The binder covered a mostly nonpolar patch of strand and helix, bordered by loops rich in charged residues and prolines, on a GreA/GreB transcription elongation factor C-terminal domain-containing protein from Rhodospirillales. All structures and binding outcomes here were predicted by computation, and none was measured.

Target sequence: MLPFGEERAQSGAPAQGDPGLSRAFVREDDTATAEAERPAVAPHRITRAGDEALAARRRALDGVEGQEAAHERQRLDALRAAADVVPPLAAVPARVCFGARVSVADEDDAHLTVDIVGEHEADPALGRVSYLSPLGRALVGAGVGDVVVWRRPAGPRRLEVIAIALPEPS

Starting minibinder sequence: SNLLLRLEFIYRQKGKRYYSYEVKDKNGLIFEAEAEIDLKTGKLKVSYMEREKIPKESREELERVFREKYQ

Backbone model:
Amino acid sequence: MLPFGEERAQSGAPAQGDPGLSRAFVREDDTATAEAERPAVAPHRITRAGDEALAARRRALDGVEGQEAAHERQRLDALRAAADVVPPLAAVPARVCFGARVSVADEDDAHLTVDIVGEHEADPALGRVSYLSPLGRALVGAGVGDVVVWRRPAGPRRLEVIAIALPEPS
Amino acid sequence: SNLLLRLEFIYRQKGKRYYSYEVKDKNGLIFEAEAEIDLKTGKLKVSYMEREKIPKESREELERVFREKYQ
Repeated sequence: MLPFGEERAQSGAPAQGDPGLSRAFVREDDTATAEAERPAVAPHRITRAGDEALAARRRALDGVEGQEAAHERQRLDALRAAADVVPPLAAVPARVCFGARVSVADEDDAHLTVDIVGEHEADPALGRVSYLSPLGRALVGAGVGDVVVWRRPAGPRRLEVIAIALPEPS
Repeated sequence: SNLLLRLEFIYRQKGKRYYSYEVKDKNGLIFEAEAEIDLKTGKLKVSYMEREKIPKESREELERVFREKYQ
């Protein structure tokens, strides 16, 4: 499940953003920007587990007073209203798609395993990659044995898809 | 800092750890950048998609932020 190599960098991933805003930008010093008018949440795919996690977070705020809780409730309600909740895959797909687990190898034979998930449940430290991210977009549609190019700031990286699987059940 | 950062991916390769970010600057320009940490020396290297299209001020600010986070 972890990214390439045995070391996960989750403890060294200091993006101190609030986890509830997966595609929203977070200030580097943990101070929210002055709010411009927020647009409606665009339609988005989310796994059943991701939707359940949003629901649990929303329920935890029932009856909680304060402006911060009120804003978070509204945010979570909007996310869930716009969500296209995708059921778990019933079988290993022939090609990478939403909800699949994908293993790849780079040019140096280092392996990476990721789950393709929705933007609002992505978690780089846990190997959950948004289907909308550059890596997610490079992988979706690929079959085992295909070579894809992951475009990155540090330069393009060629990845061979070596396995497609179902995510582990919770 | 006036930058907004979104961590997109973390991975390790060849003794280096990479943090990939989508960044929004004070003028609303969105760009992609990556912090590379050499695990042996601890040295930071910063890379950008389409570096020439990013204002120097924004690049310098981000590099300052990454030094604070990773060094």

In the starting model, the binder's first strand set F9 against target L112, V114, V129, L135 and W150. Binder E34, S47 and M49 met the target segment from R151 to A154. This design served as the first baseline.

## Candidate 1: Q13H

The first-strand replacement Q13H was predicted to bind far better. Glutamine had hydrogen-bonded to target D106 and rested against target R157, whereas histidine kept only the R157 contact. The binder shifted, bringing its Y18 onto target A154 and breaking the salt bridge between its E34 and target R152. These contacts did not readily explain so large a gain. Q13H entered the baseline.

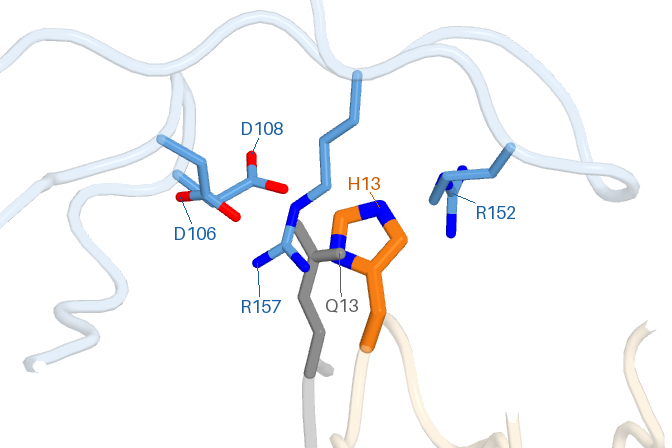
Binder Q13H is shown with the old side chain in gray, the new in orange, and target D106, D108, R152 and R157 in blue. Dashes in these pictures mark polar contacts in a single prediction; some don't hold up in repeat predictions, and the text doesn't count them.

## Candidate 2: E34D

E34D, in the third strand, left predicted binding about the same. Like glutamate, aspartate lay against target P153 and hydrogen-bonded to the backbone of target A154. A shorter acid apparently sufficed, but the baseline kept E34.

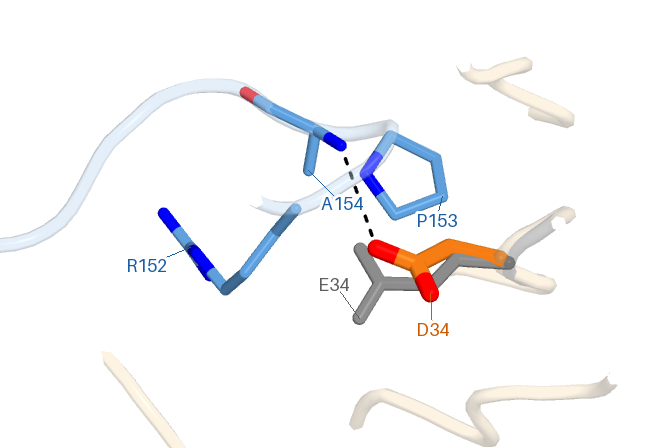
E34D is shown beside target R152, P153 and A154, with the old binder laid onto the new pose.

## Candidate 3: M49Y

With the loop replacement M49Y, the binder was predicted to bind worse. Methionine had lain along target R151, R152 and P153, but tyrosine missed R152, and binder F9 lost target L112. New contacts with target F25 and R27 did not compensate. A flexible chain may follow this segment more closely than a rigid ring, and M49 stayed.

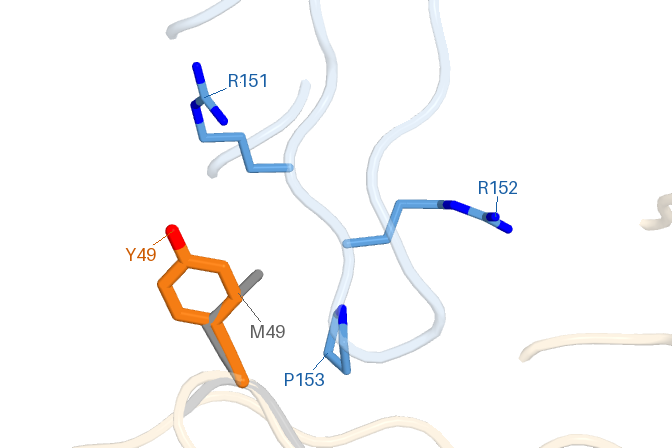
M49Y appears with target R151, R152 and P153, the old binder overlaid on the new pose.

## Candidate 4: E34Q

Predicted binding became far worse with E34Q. Although the pose moved, glutamine preserved the contact with target P153 and the hydrogen bond to target A154. Since aspartate had been tolerated, the likely cause was the loss of negative charge near target R152. The candidate was set aside.

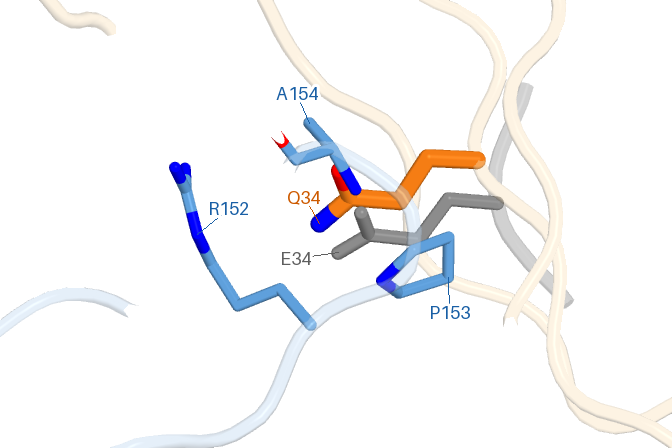
E34Q is shown with target R152, P153 and A154.

## Candidate 5: L4F/I10R/Y18E

The combination L4F/I10R/Y18E was predicted to bind worse and was dropped. Binder position 4 lost its faint contact with target E7, and position 10 moved from target P124 to A125. On the second strand, E18 traded tyrosine's contact with target A154 for salt bridges to target R152 and R157. Binder Y11 and E34, however, lost their hydrogen bonds to target R152 and A154. No single replacement could be blamed.

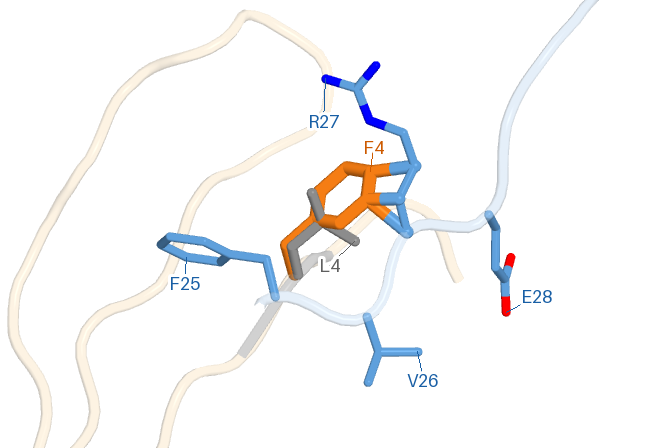
L4F appears with target F25, V26, R27 and E28, the old binder overlaid on the new pose.

## Candidate 6: L7Q/F9K/Y18I

L7Q/F9K/Y18I was expected to bind far worse. In the baseline, binder L7 had touched target P124, Y18 had touched target A154, and F9 had occupied the nonpolar patch. The candidate could not be placed reliably and was discarded. Burying a charged lysine was a plausible cost, though that change was not tested alone.

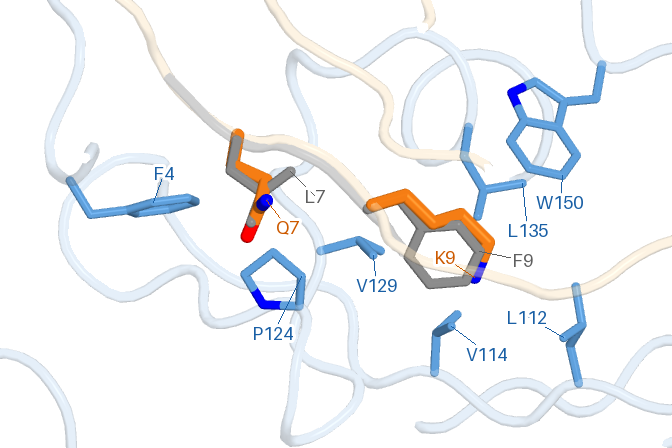
F9K and L7Q are laid onto the earlier pose, with target residues including L112, P124, L135 and W150.

## Candidate 7: L5Y

L5Y made little difference to predicted binding. This first-strand leucine had only grazed target residues F4 through E7, and tyrosine found no lasting contact, suggesting that the position contributed little. Leucine remained.

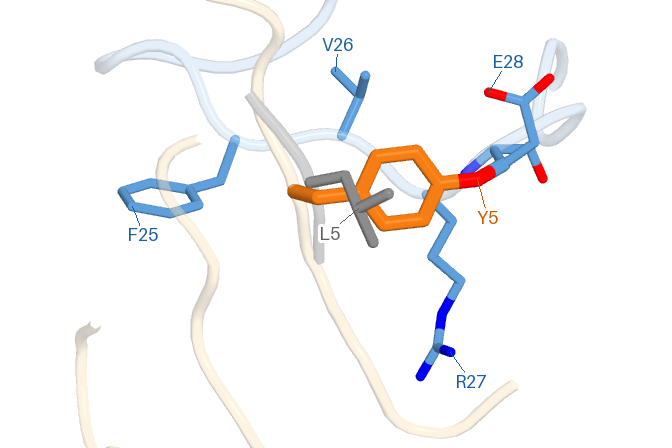
L5Y is shown with target F25 through E28, the old binder laid onto the new pose.

## Candidate 8: Y18Q

The Y18Q candidate was predicted to bind about as well as the baseline. Glutamine exchanged contact with target A154 for a hydrogen bond to target R152. Binder Y11 left R152 to engage target D106, L112 and R157. Gains and losses seemed to cancel, and Y18 was retained.

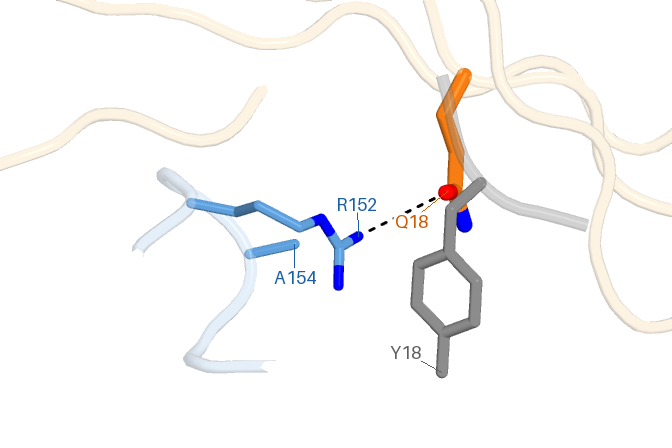
Y18Q appears beside target R152 and A154.

## Candidate 9: E34R

E34R made predicted binding far worse. Glutamate had held target P153 and A154, but arginine yielded no dependable model of the complex. Repulsion from target R151 and R152 would fit the earlier results at this position. The baseline stood.

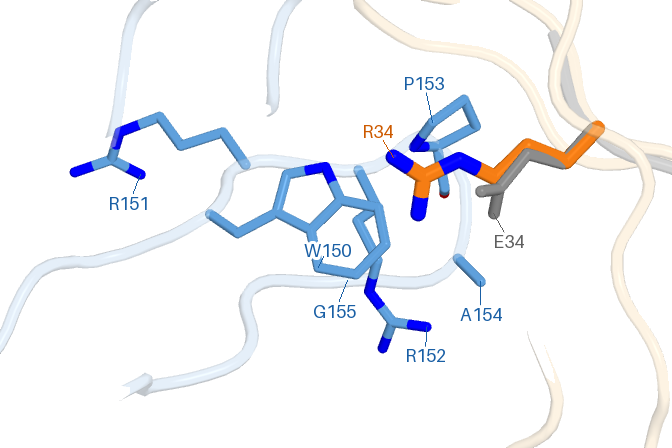
E34R is laid onto the earlier pose beside target W150 through G155.

## Candidate 10: L4E

With L4E, the design was predicted to bind better. Leucine had merely brushed target E7, and glutamate had no stable partner, but in the shifted pose binder H13 gained a hydrogen bond to target D106. The benefit was therefore probably indirect. The baseline now carried L4E/Q13H.

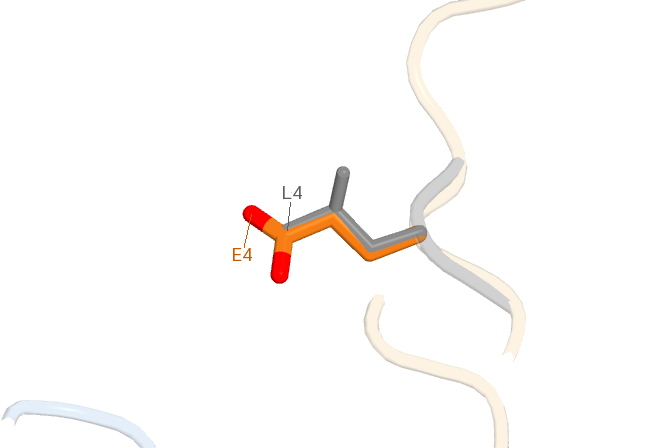
L4E is shown with the old binder laid onto the new pose and no target residue near enough to draw.

## Candidate 11: Y11L

The first-strand replacement Y11L was predicted to bind worse. Leucine kept tyrosine's contact with target W150 and reached target R157, but it could not hydrogen-bond to target R152. The bond from binder H13 to target D106 also disappeared. These losses may have outweighed a regained salt bridge between binder E34 and target R152. Tyrosine stayed.

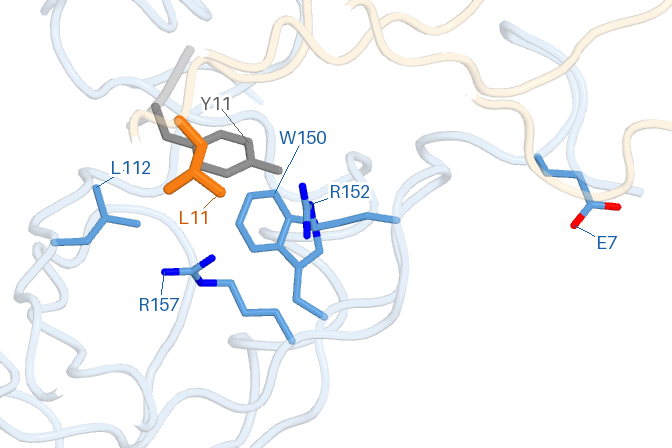
Y11L appears with target E7, L112, W150, R152 and R157.

## Candidate 12: F9Y

Far worse binding was predicted for F9Y. Tyrosine still met target L112, V129, L135 and W150, but lost phenylalanine's contacts with target F4 and V114. Its added hydroxyl was probably costly to bury among nonpolar side chains. The baseline kept F9.

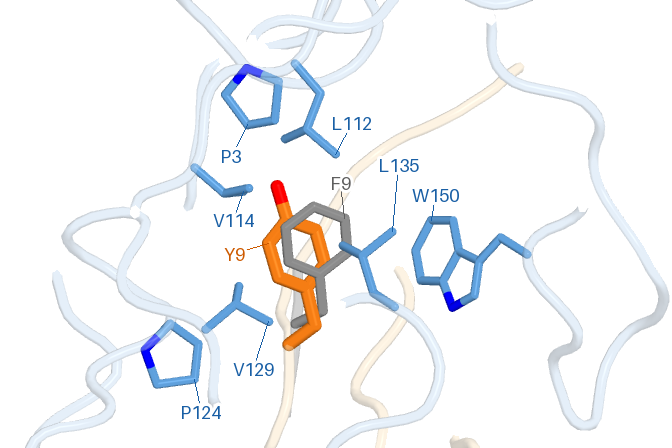
F9Y is shown among target residues including L112, V114, V129, L135 and W150.

## Candidate 13: E8L/K24R/S47N

Together, E8L/K24R/S47N were predicted to bind better. Binder L8, like the glutamate before it, only skimmed target P124, V129 and P134. Binder R24 brushed target F4, where lysine had lacked a steady partner. On the fourth strand, N47 kept serine's contact with target P153 and added A154, while binder E32 also reached P153. Fuller coverage of that loop may have helped, but no replacement was isolated. All three joined the baseline.

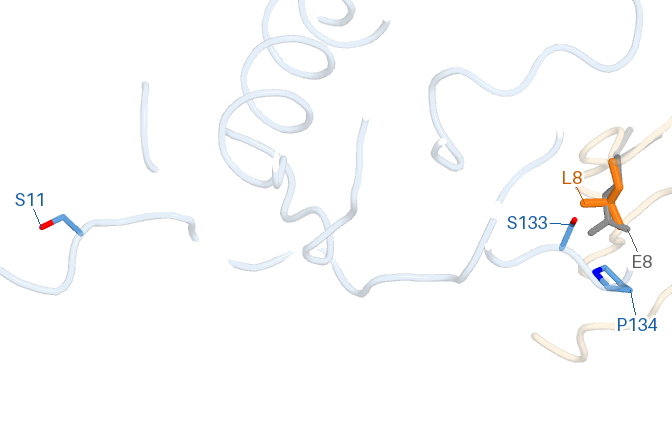
E8L appears with target S11, S133 and P134.

## Candidate 14: F9L

Predicted binding was essentially unchanged by F9L. Of phenylalanine's partners, leucine retained only target W150, while binder I10 gained target A125. The thinner contacts did not explain this tolerance, but the contrast with tyrosine suggested that nonpolar character mattered more than an aromatic ring. F9 remained.

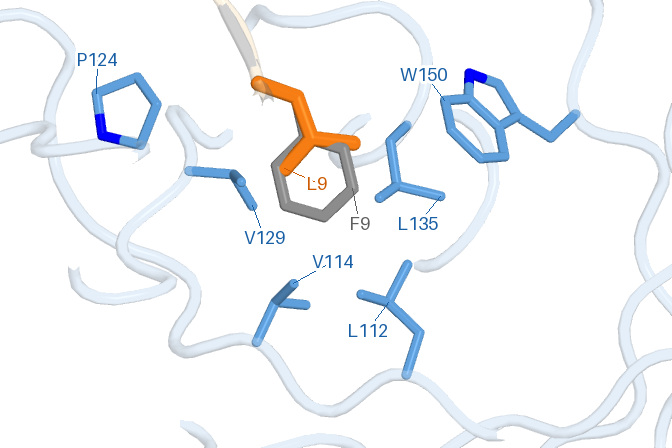
F9L is shown with target L112, V114, P124, V129, L135 and W150.

## Candidate 15: E4D/R6K/Y11T

E4D/R6K/Y11T was predicted to bind far worse and was not kept. Binder position 4 still had no stable contact, and K6 preserved arginine's salt bridge to target E119. Binder T11 touched target L112 and W150 but lacked tyrosine's hydrogen bond to target R152. Binder F9 and E32 also lost target V114 and P153, respectively. The result echoed Y11L, although threonine's share could not be separated.

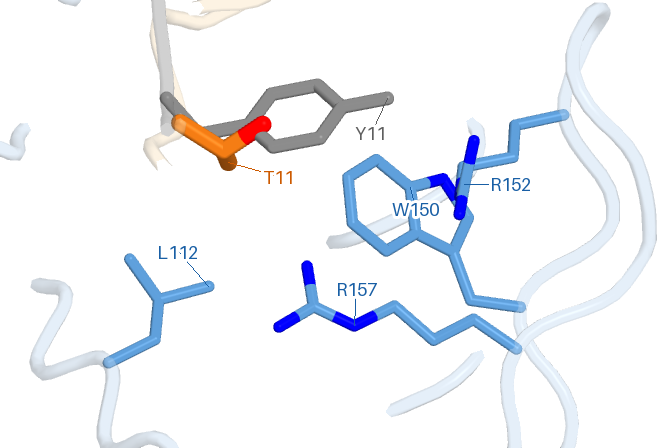
Y11T appears with target L112, W150, R152 and R157.

## Candidate 16: E34V

For E34V, the prediction was far worse binding. No reliable pose emerged to compare with glutamate's hold on target P153 and A154. Valine offers neither charge nor a side-chain hydrogen bond, consistent with a need for an acid here. E34 was retained.

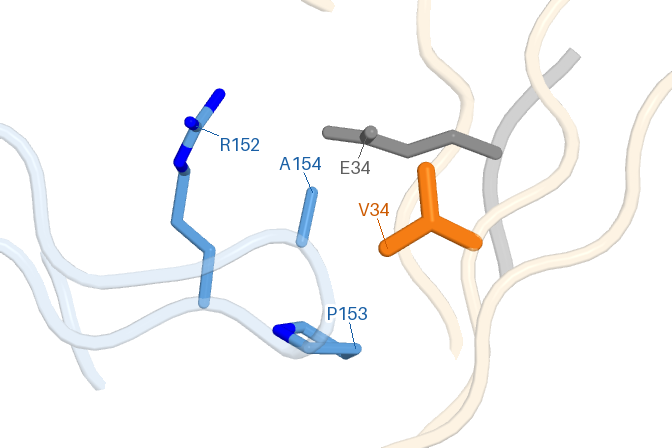
E34V is laid onto the earlier pose beside target R152, P153 and A154.

## The resulting design

The best design was candidate 13, which carried L4E/E8L/Q13H/K24R/S47N and was predicted to bind far better than the start, with a confidently modelled interface.

Final sequence: SNLELRLLFIYRHKGKRYYSYEVRDKNGLIFEAEAEIDLKTGKLKVNYMEREKIPKESREELERVFREKYQ

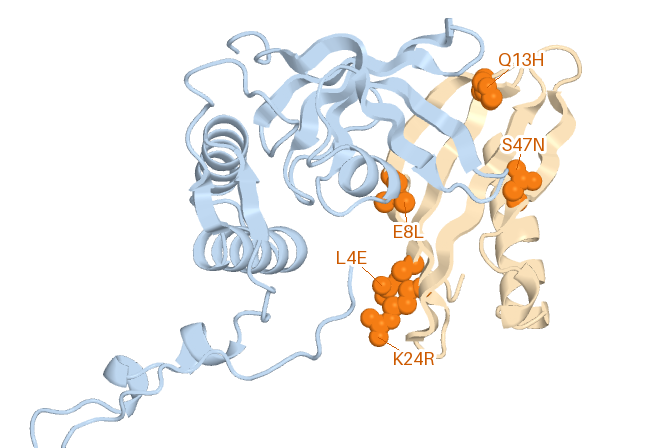
The final complex shows the target in pale blue, the binder in pale orange, and side chains that differ from the start as orange spheres.

The predictions favored a binder whose first strand covered the nonpolar patch and reached its polar rim. Binder position 9 suited phenylalanine or leucine. Position 11 suited tyrosine, which both touched target W150 and hydrogen-bonded to target R152, and position 13 suited histidine, beside target D106 and R157. Binder L7 and I10 rested on target P124, while binder R6 and K14 paired with target E119 and D108, though none of these was varied alone. Just off the interface, glutamate was preferred to leucine at binder position 4.

Along target R151 to A154, the models favored an acid at binder position 34 and methionine over tyrosine at 49, with binder E32 and N47 adding contact. The changes they most clearly disfavored were removing or reversing the negative charge at 34, adding polarity at 9, and giving up the tyrosine at 11.